Student: The target is a polyketide cyclase from Eubacteriales: MESMQKEIAKAFLQGVVTDKVREVYDLYTLPDFKHHNGFFSGDRESLLQGMIQSNEMFPNKKLTIKLAVAESPYVTVFSHVQITEGKEAAVVHIYRFKGEKIAEMWDISQEVSKDSPNKNGVF

The starting nanobody, numbered sequentially like the target, is: QLQLVESGGGLVQAGGSMRLSCAASGSISGYIMGWHRQAPGKQRELVAAILDEKIYYDDSVKGRFTISRDNTKNTVYLQMNSLKVEDTAVYYCARLDNVFLYAFYWGQGTQVTVSS

Predicted complex (target, then binder):
Amino acid sequence: MESMQKEIAKAFLQGVVTDKVREVYDLYTLPDFKHHNGFFSGDRESLLQGMIQSNEMFPNKKLTIKLAVAESPYVTVFSHVQITEGKEAAVVHIYRFKGEKIAEMWDISQEVSKDSPNKNGVF
Amino acid sequence: QLQLVESGGGLVQAGGSMRLSCAASGSISGYIMGWHRQAPGKQRELVAAILDEKIYYDDSVKGRFTISRDNTKNTVYLQMNSLKVEDTAVYYCARLDNVFLYAFYWGQGTQVTVSS
């Protein structure tokens, strides 16, 4: 269960930053999927529309998974997202599953800055 | 804390033009800036966004609206041409995140009313 849920979370994340965003969203999320980003309505459609708009503006995003850990029904994924040249973010997603479908999501991000005093970097 | 103040709204006849301005209290260089609108009874929706030379427009405004910015004045503009009654809304300036284009900071809004 945890291994399958982890692979689904990774596949979903890789898909949502591409032109396959609607496909993976429909494949892997429940109809009543909700999210906890405080700047959107917490409903399924608002997040989908936001990702579509982002991918239209930045069609060549690259998402690299740095860490994924699971304790069913939760999966946490730590990712590097390169949005465009010179614009990068570290993003943590937490997914709650019902079986093999995503029911709920939280996300937290930090922009990667070359001016950071932290010599270990964000990753 | 970053403050965003919109101006330039008002009443305009269909087919007309209007330019909105958004003055920021701090630097906008290197940030994604956007314009959203909220029509009566509808959800707030992204209309246009800009980062350097990369620009997004909602399909409903492509070819009619132009987003631009002046980093030396920390100001974002929305030039709206060929206005339609359905463009009637409160228009908000926002600073957006890089991944989901959701807003971290909002202005107070400026009303645009398009009459037939």
């Amino acid at each position: 269960m945890e291994s399958m849920q982890k692979e689904i979370a990774k596949a979903f994340l890789q898909g949502v930053v591409t032109d396959k965003v609607r496909e993976v969203y429909d494949l892997y999320t429940l109809p009543d999927f909700k999210h906890h980003n405080g700047f959107f309505s917490g409903d399924r459609e608002s997040l989908l529309q936001g990702m579509i708009q982002s991918n239209e503006m930045f069609p060549n995003k690259k998402l690299t998974i740095k860490l994924a850990v699971a304790e069913s029904p939760y999966v946490t994924v730590f990712s590097h997202v390169q949005i465009t040249e010179g614009k990068e973010a570290a993003v943590v997603h937490i997914y709650r599953f019902k079986g093999e479908k995503i029911a709920e999501m939280w996300d937290i991000s930090q922009e990667v800055s070359k001016d950071s005093p932290n010599k270990n970097g964000v990753f | 804390q970053l403050q965003l103040v919109e101006s330039g709204g008002g009443l305009v006849q269909a087919g007309g033009s209007m330019r909105l301005s958004c003055a920021a209290s701090g630097s906008i260089s290197g940030y994604i800036m956007g314009w959203h609108r909220q029509a009566p009874g509808k959800q707030r929706e992204l209309v246009a966004a800009i980062l350097d030379e990369k620009i997004y427009y909602d399909d409903s405004v492509k070819g009619r609206f132009t987003i631009s910015r002046d980093n030396t004045k920390n100001t974002v503009y929305l030039q709206m041409n060929s206005l339609k009654v359905e463009d009637t809304a409160v228009y908000y300036c926002a600073r957006l995140d890089n991944v989901f284009l959701y807003a971290f900071y909002w202005g107070q809004g400026t009303q645009v009313t398009v009459s037939s």

Tutor: All structures and outcomes here are computed predictions about the interface, not measurements.

Student: The first mutant is I50V+L51T+N98D. In the binder's CDR2, I50 grazes target M57 and L51 rests on target F58 and K87. In CDR3, N98 touches target I83 and hydrogen-bonds to E111. What happens?

Tutor: It ranks worse than the start, which remains the working design. No reliable pose emerges. Aspartate might be repelled by target E111, but the three swaps can't be judged separately.

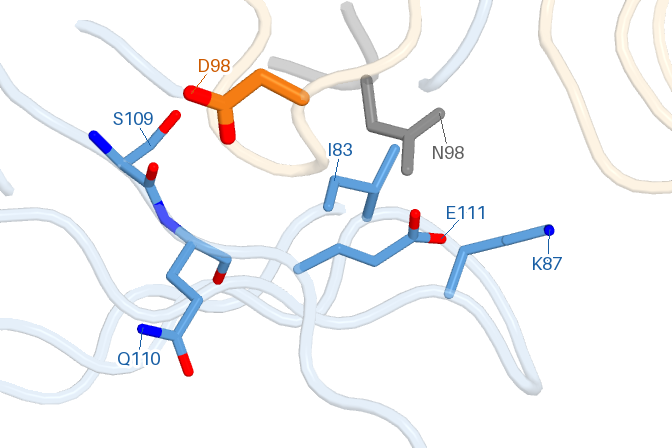
N98D overlaid on the earlier pose near target I83 and E111, with the old side chain gray, the new orange and target residues blue. Dashes in these pictures mark polar contacts in a single prediction; the description keeps to bonds found in a majority of the models.

Student: What about Y56E? This CDR2 tyrosine lies against Q53, E56 and M57 on a target helix.

Tutor: The calculation disfavors it and cannot place the binder with confidence. Losing the broad ring probably costs packing, and a negative charge near target E56 may add repulsion.

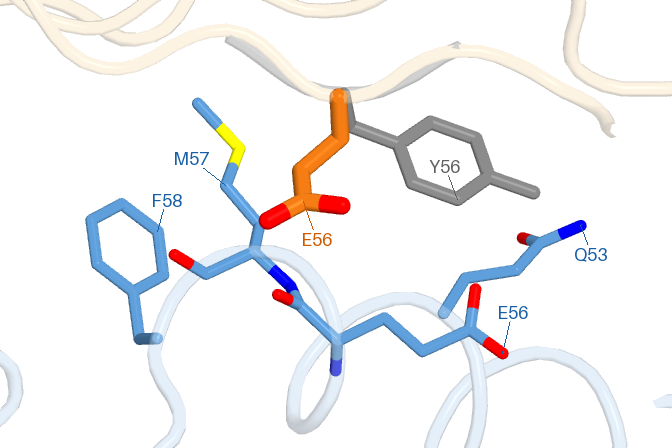
Y56E overlaid on the earlier pose, beside target Q53, E56 and M57.

Student: And N98L, replacing the asparagine that meets target I83 and E111?

Tutor: That ranks far better and becomes the working design. Leucine gives up the hydrogen bond but packs against target I83, K87 and E111. Lysine and glutamate have hydrocarbon stems, so this charged-looking patch may suit a nonpolar partner.

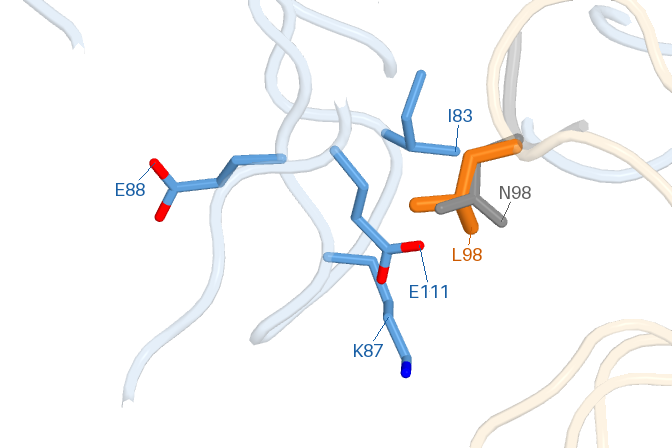
N98L among target I83, K87, E88 and E111.

Student: How does I55P fare? The CDR2 isoleucine only brushes target M57.

Tutor: It ranks worse. Proline makes no lasting contact, and binder K62 loses its salt bridge to target E56, although binder D59 also ceases to crowd that like charge. Proline may be distorting the nearby backbone.

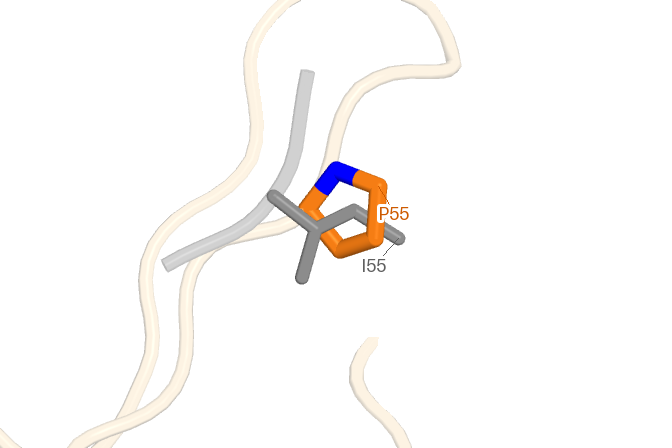
I55P, with no target residue near enough to draw.

Student: Consider G30P+A49S+Y56K. The backbone of G30, in CDR1, hydrogen-bonds to target K87. A49, in CDR2, touches target M57, and Y56 covers that same helix.

Tutor: The combination is predicted to be strongly deleterious, with no dependable pose. Removing the tyrosine ring is a plausible cause, though a rigid proline or polar serine could contribute.

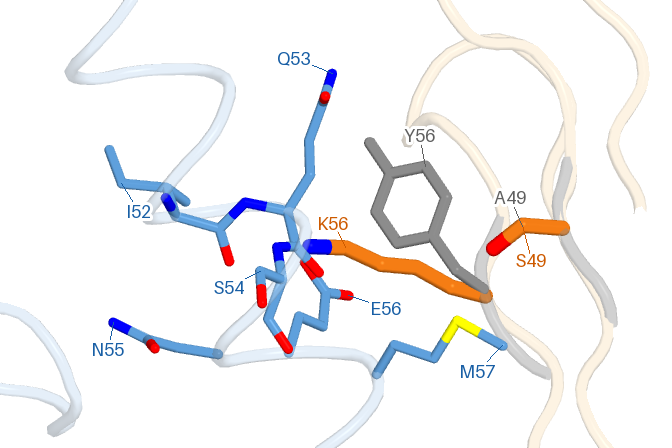
Y56K and A49S overlaid on the earlier pose, near target Q53, E56 and M57.

Student: What does A49M do to the alanine's contact with target M57?

Tutor: This mutant ranks far worse. Methionine still touches M57, but binder V99 loses its backbone hydrogen bond to target S54, and binder F100 trades target F40 for S109. The extra bulk seems to shift how CDR3 sits.

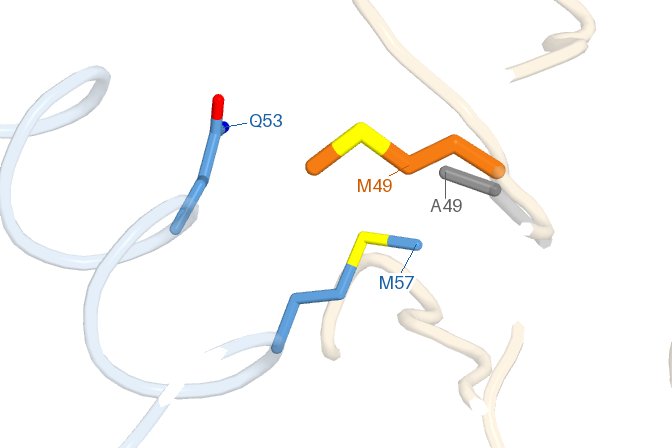
A49M beside target Q53 and M57.

Student: And L98H, where leucine lies against target I83, K87 and E111?

Tutor: It is heavily disfavored. Histidine keeps only the E111 contact, suggesting that a flat, polar ring fits this patch less well than an aliphatic chain.

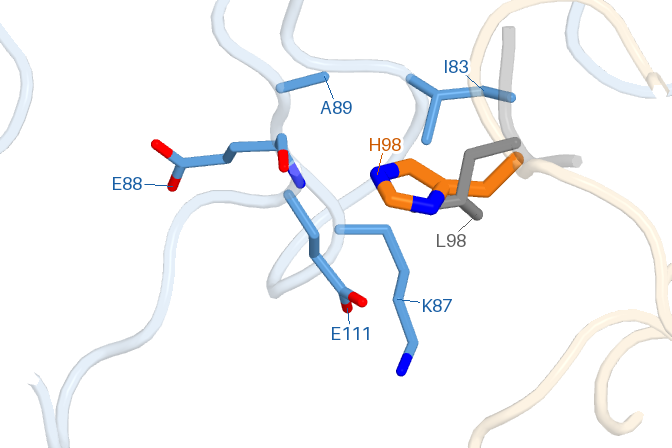
L98H near target I83, K87 and E111.

Student: R95 in CDR3 just grazes target E111. What about R95N?

Tutor: That is predicted to be neutral, and we keep arginine. Asparagine has no persistent target contact, so the original one probably contributes little.

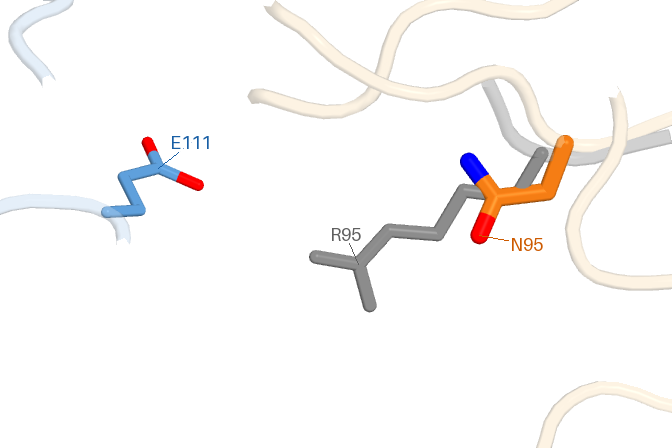
R95N with target E111.

Student: Next is G30Q+F100Y+L101N. G30 has its backbone bond to target K87. In CDR3, F100 touches target F40, M51 and D107, while L101 touches target Q53, S54 and M57.

Tutor: It ranks about the same and isn't carried forward. Q30 retains the bond. Y100 adds packing with target L47 and hydrogen bonds to H93 and D107. However, N101 keeps only target S54, and binder Y102 loses target N37. Gains and losses may cancel.

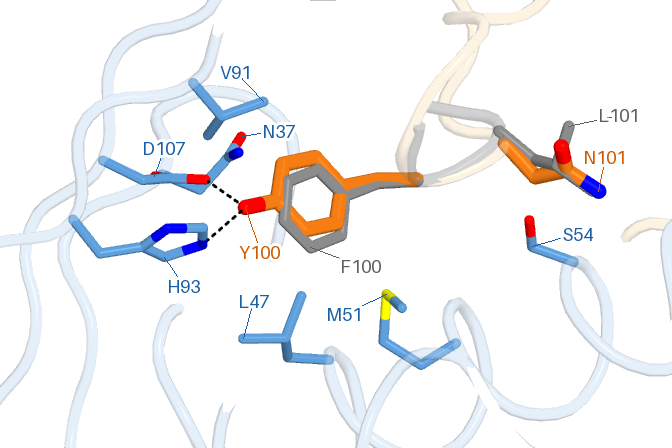
F100Y and L101N with target L47, M51, S54, H93 and D107.

Student: Would R95K matter, keeping the charge where arginine skims target E111?

Tutor: The ranking hardly moves, so arginine stays. Lysine makes no stable contact either. With charged and uncharged replacements both tolerated, charge here seems unimportant.

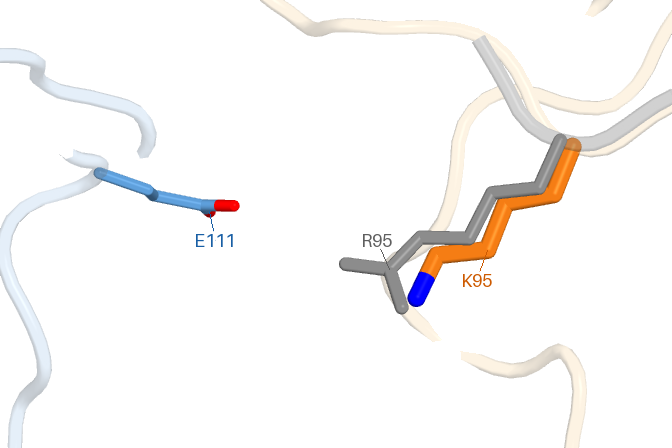
R95K with target E111.

Student: How about L98I, reshaping the side chain that meets target I83, K87 and E111?

Tutor: The calculation has no clear preference, and leucine remains. Isoleucine holds those contacts and also reaches target E88. Either branched hydrocarbon appears to suit the patch.

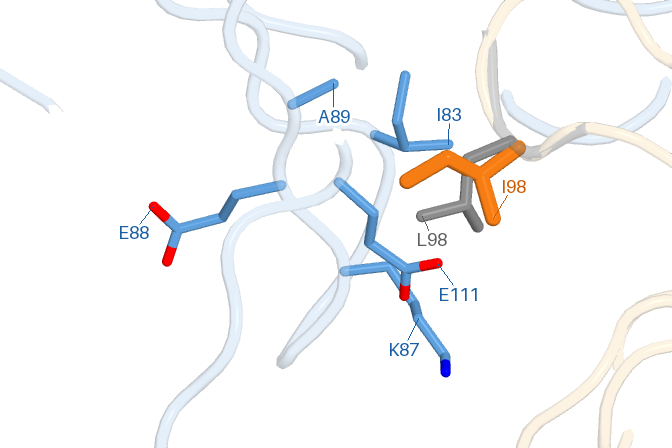
L98I among target I83, K87, E88 and E111.

Student: K54 in CDR2 leans on target F58. What follows from K54G?

Tutor: It is predicted to be deleterious. Glycine only brushes target M57 and F58. Lysine's carbon chain probably supplies useful packing, and glycine may also loosen the loop.

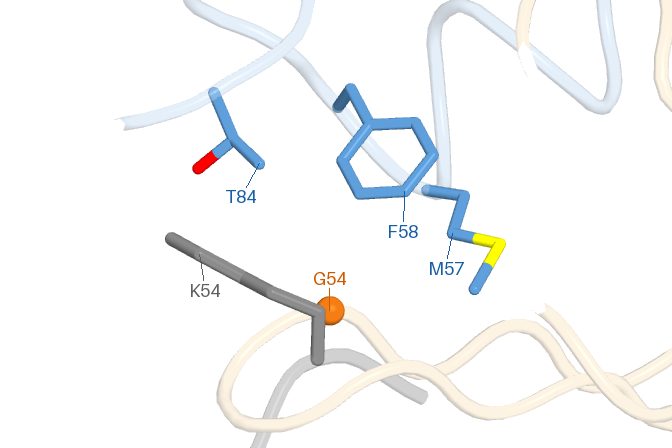
K54G near target M57, F58 and T84.

Student: And Y56S, at the tyrosine spanning target Q53, E56 and M57?

Tutor: It ranks far worse, without a trustworthy pose. Since serine is uncharged, loss of the ring explains both this and Y56E better than repulsion alone does.

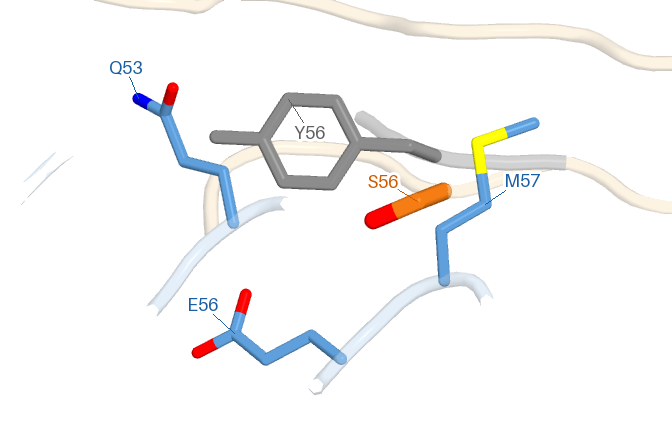
Y56S beside target Q53, E56 and M57.

Student: What about G30Y, where glycine's backbone bonds to target K87?

Tutor: The predicted effect is neutral, so glycine is retained. Tyrosine preserves the bond and also lies against K87. There seems to be room for a side chain, but little reward.

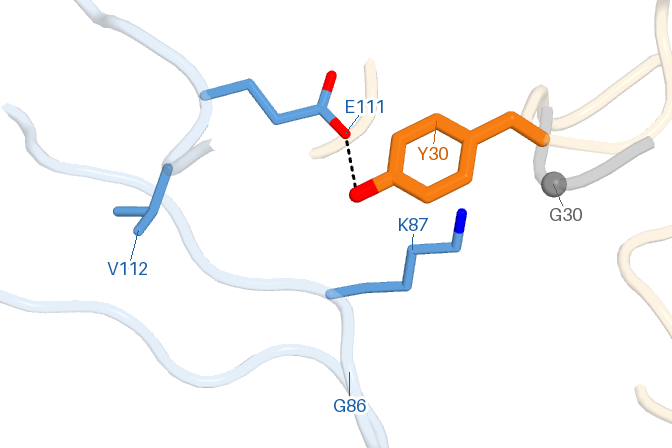
G30Y near target G86, K87 and E111.

Student: Take L98R+F100W+L101V. On the target, L98 meets the I83 patch, F100 meets F40, M51 and D107, and L101 meets Q53, S54 and M57.

Tutor: The calculation strongly disfavors it and finds no convincing pose. Arginine's charge, tryptophan's bulk or valine's shorter reach could each be responsible.

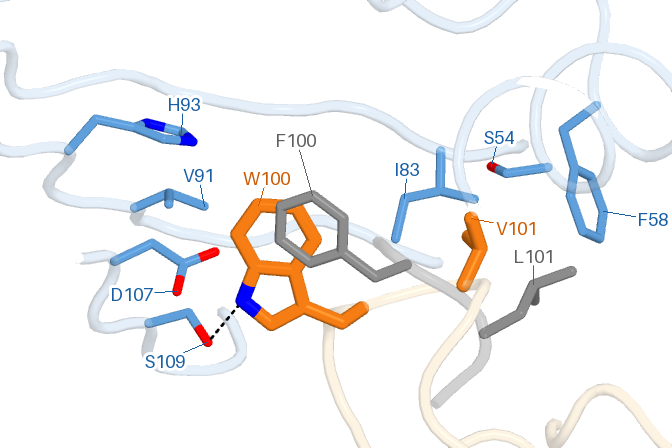
F100W and L101V with target S54, V91, H93 and D107.

Student: What of A49M+K54L+Y56T? A49 touches target M57, K54 touches target F58, and Y56 lies along their helix.

Tutor: This ranks far worse, and the binder's placement is uncertain. A49M is deleterious alone, as are the single replacements of Y56, so we learn little about leucine at 54.

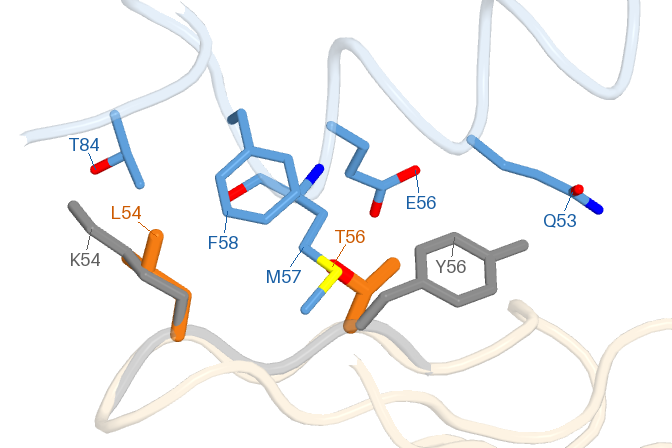
Y56T and K54L overlaid on the earlier pose, near target Q53, E56, M57 and F58.

Student: Y102 in CDR3 contacts the target's loop residues N37, F39 and F40. How does Y102G do?

Tutor: It is strongly favored and joins N98L in the working design. Glycine only skims target F39 and F40, but binder D97 and F100 now both settle against F39. Removing the ring may give CDR3 the room or flexibility to fit better, so a residue with contacts isn't necessarily helping.

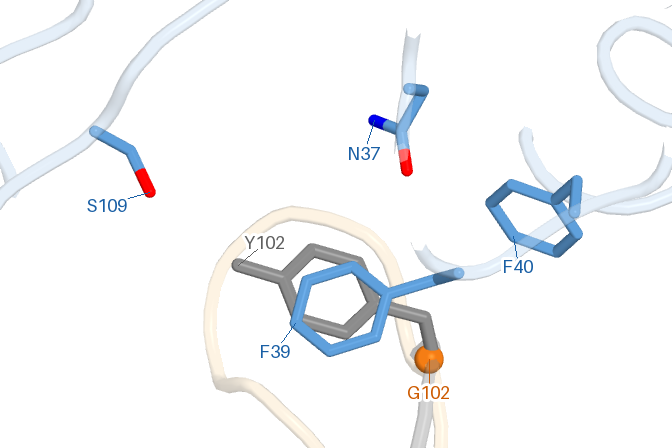
Y102G near target N37, F39 and F40.

Student: And A49Y+Y56H+F100I? A49 and Y56 share target M57, while F100 now touches target F39, F40, M51, D107 and S109.

Tutor: Against the new working design it ranks far worse, with no reliable pose. Enlarging 49 and replacing Y56 both echo earlier losses, while the isoleucine's own effect is unresolved.

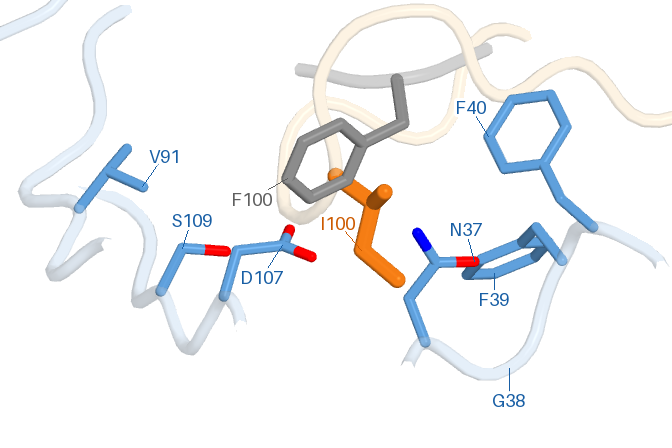
F100I with target F39, F40, D107 and S109.

Student: What about K54I+F100Y+F104A? K54 now rests on target M57 and F58, F100 has the contacts just described, and F104 in CDR3 touches target F39.

Tutor: It ranks better, and all three swaps are kept. I54 holds its neighbours and adds target T84. Y100 packs against target F40, L47 and M51 and hydrogen-bonds to H93, giving up F39, D107 and S109. A104 still touches target F39. The added packing and hydrogen bond may help, but no single swap can take the credit.

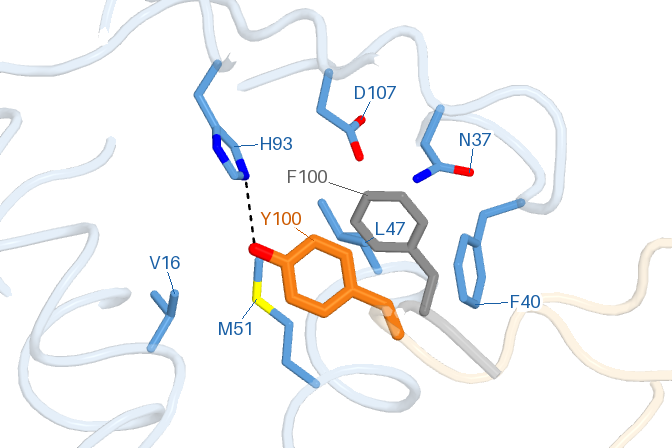
F100Y among target F40, L47, M51 and H93.

Student: Which design ranks best overall?

Tutor: The one carrying K54I+N98L+F100Y+Y102G+F104A, which ranks far better than the start and has a confidently predicted interface. Its sequence is: QLQLVESGGGLVQAGGSMRLSCAASGSISGYIMGWHRQAPGKQRELVAAILDEIIYYDDSVKGRFTISRDNTKNTVYLQMNSLKVEDTAVYYCARLDLVYLGAAYWGQGTQVTVSS

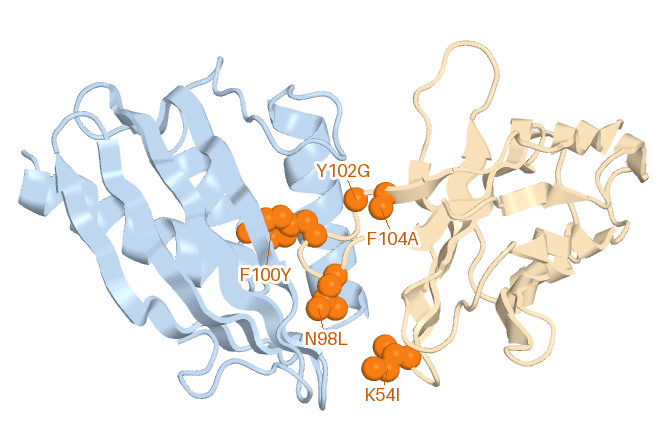
The final complex, with the target pale blue, the binder pale orange and side chains that differ from the start as orange spheres.

Student: So what does this target want from a binder?

Tutor: The predictions favor close, largely nonpolar packing over the target helix from Q53 to F58, supplied by binder I32, L46, A49, L51, I54, Y56 and L101. There they prefer tyrosine at 56, a small residue at 49 and a side chain with some hydrocarbon reach at 54.

In CDR3 they favor leucine or isoleucine at 98, against target I83, K87 and E111, and glycine over tyrosine at 102, beside target F39. Phenylalanine or tyrosine at 100 fits against target F40 and M51. Backbone hydrogen bonds from binder G30 and V99 to target K87 and S54 complete the modelled fit, while the side chains at 30 and 95 seem to matter little.

The calculation argues against bulk at binder position 49, glycine at 54, proline at 55, histidine at 98 and giving up the tyrosine at 56.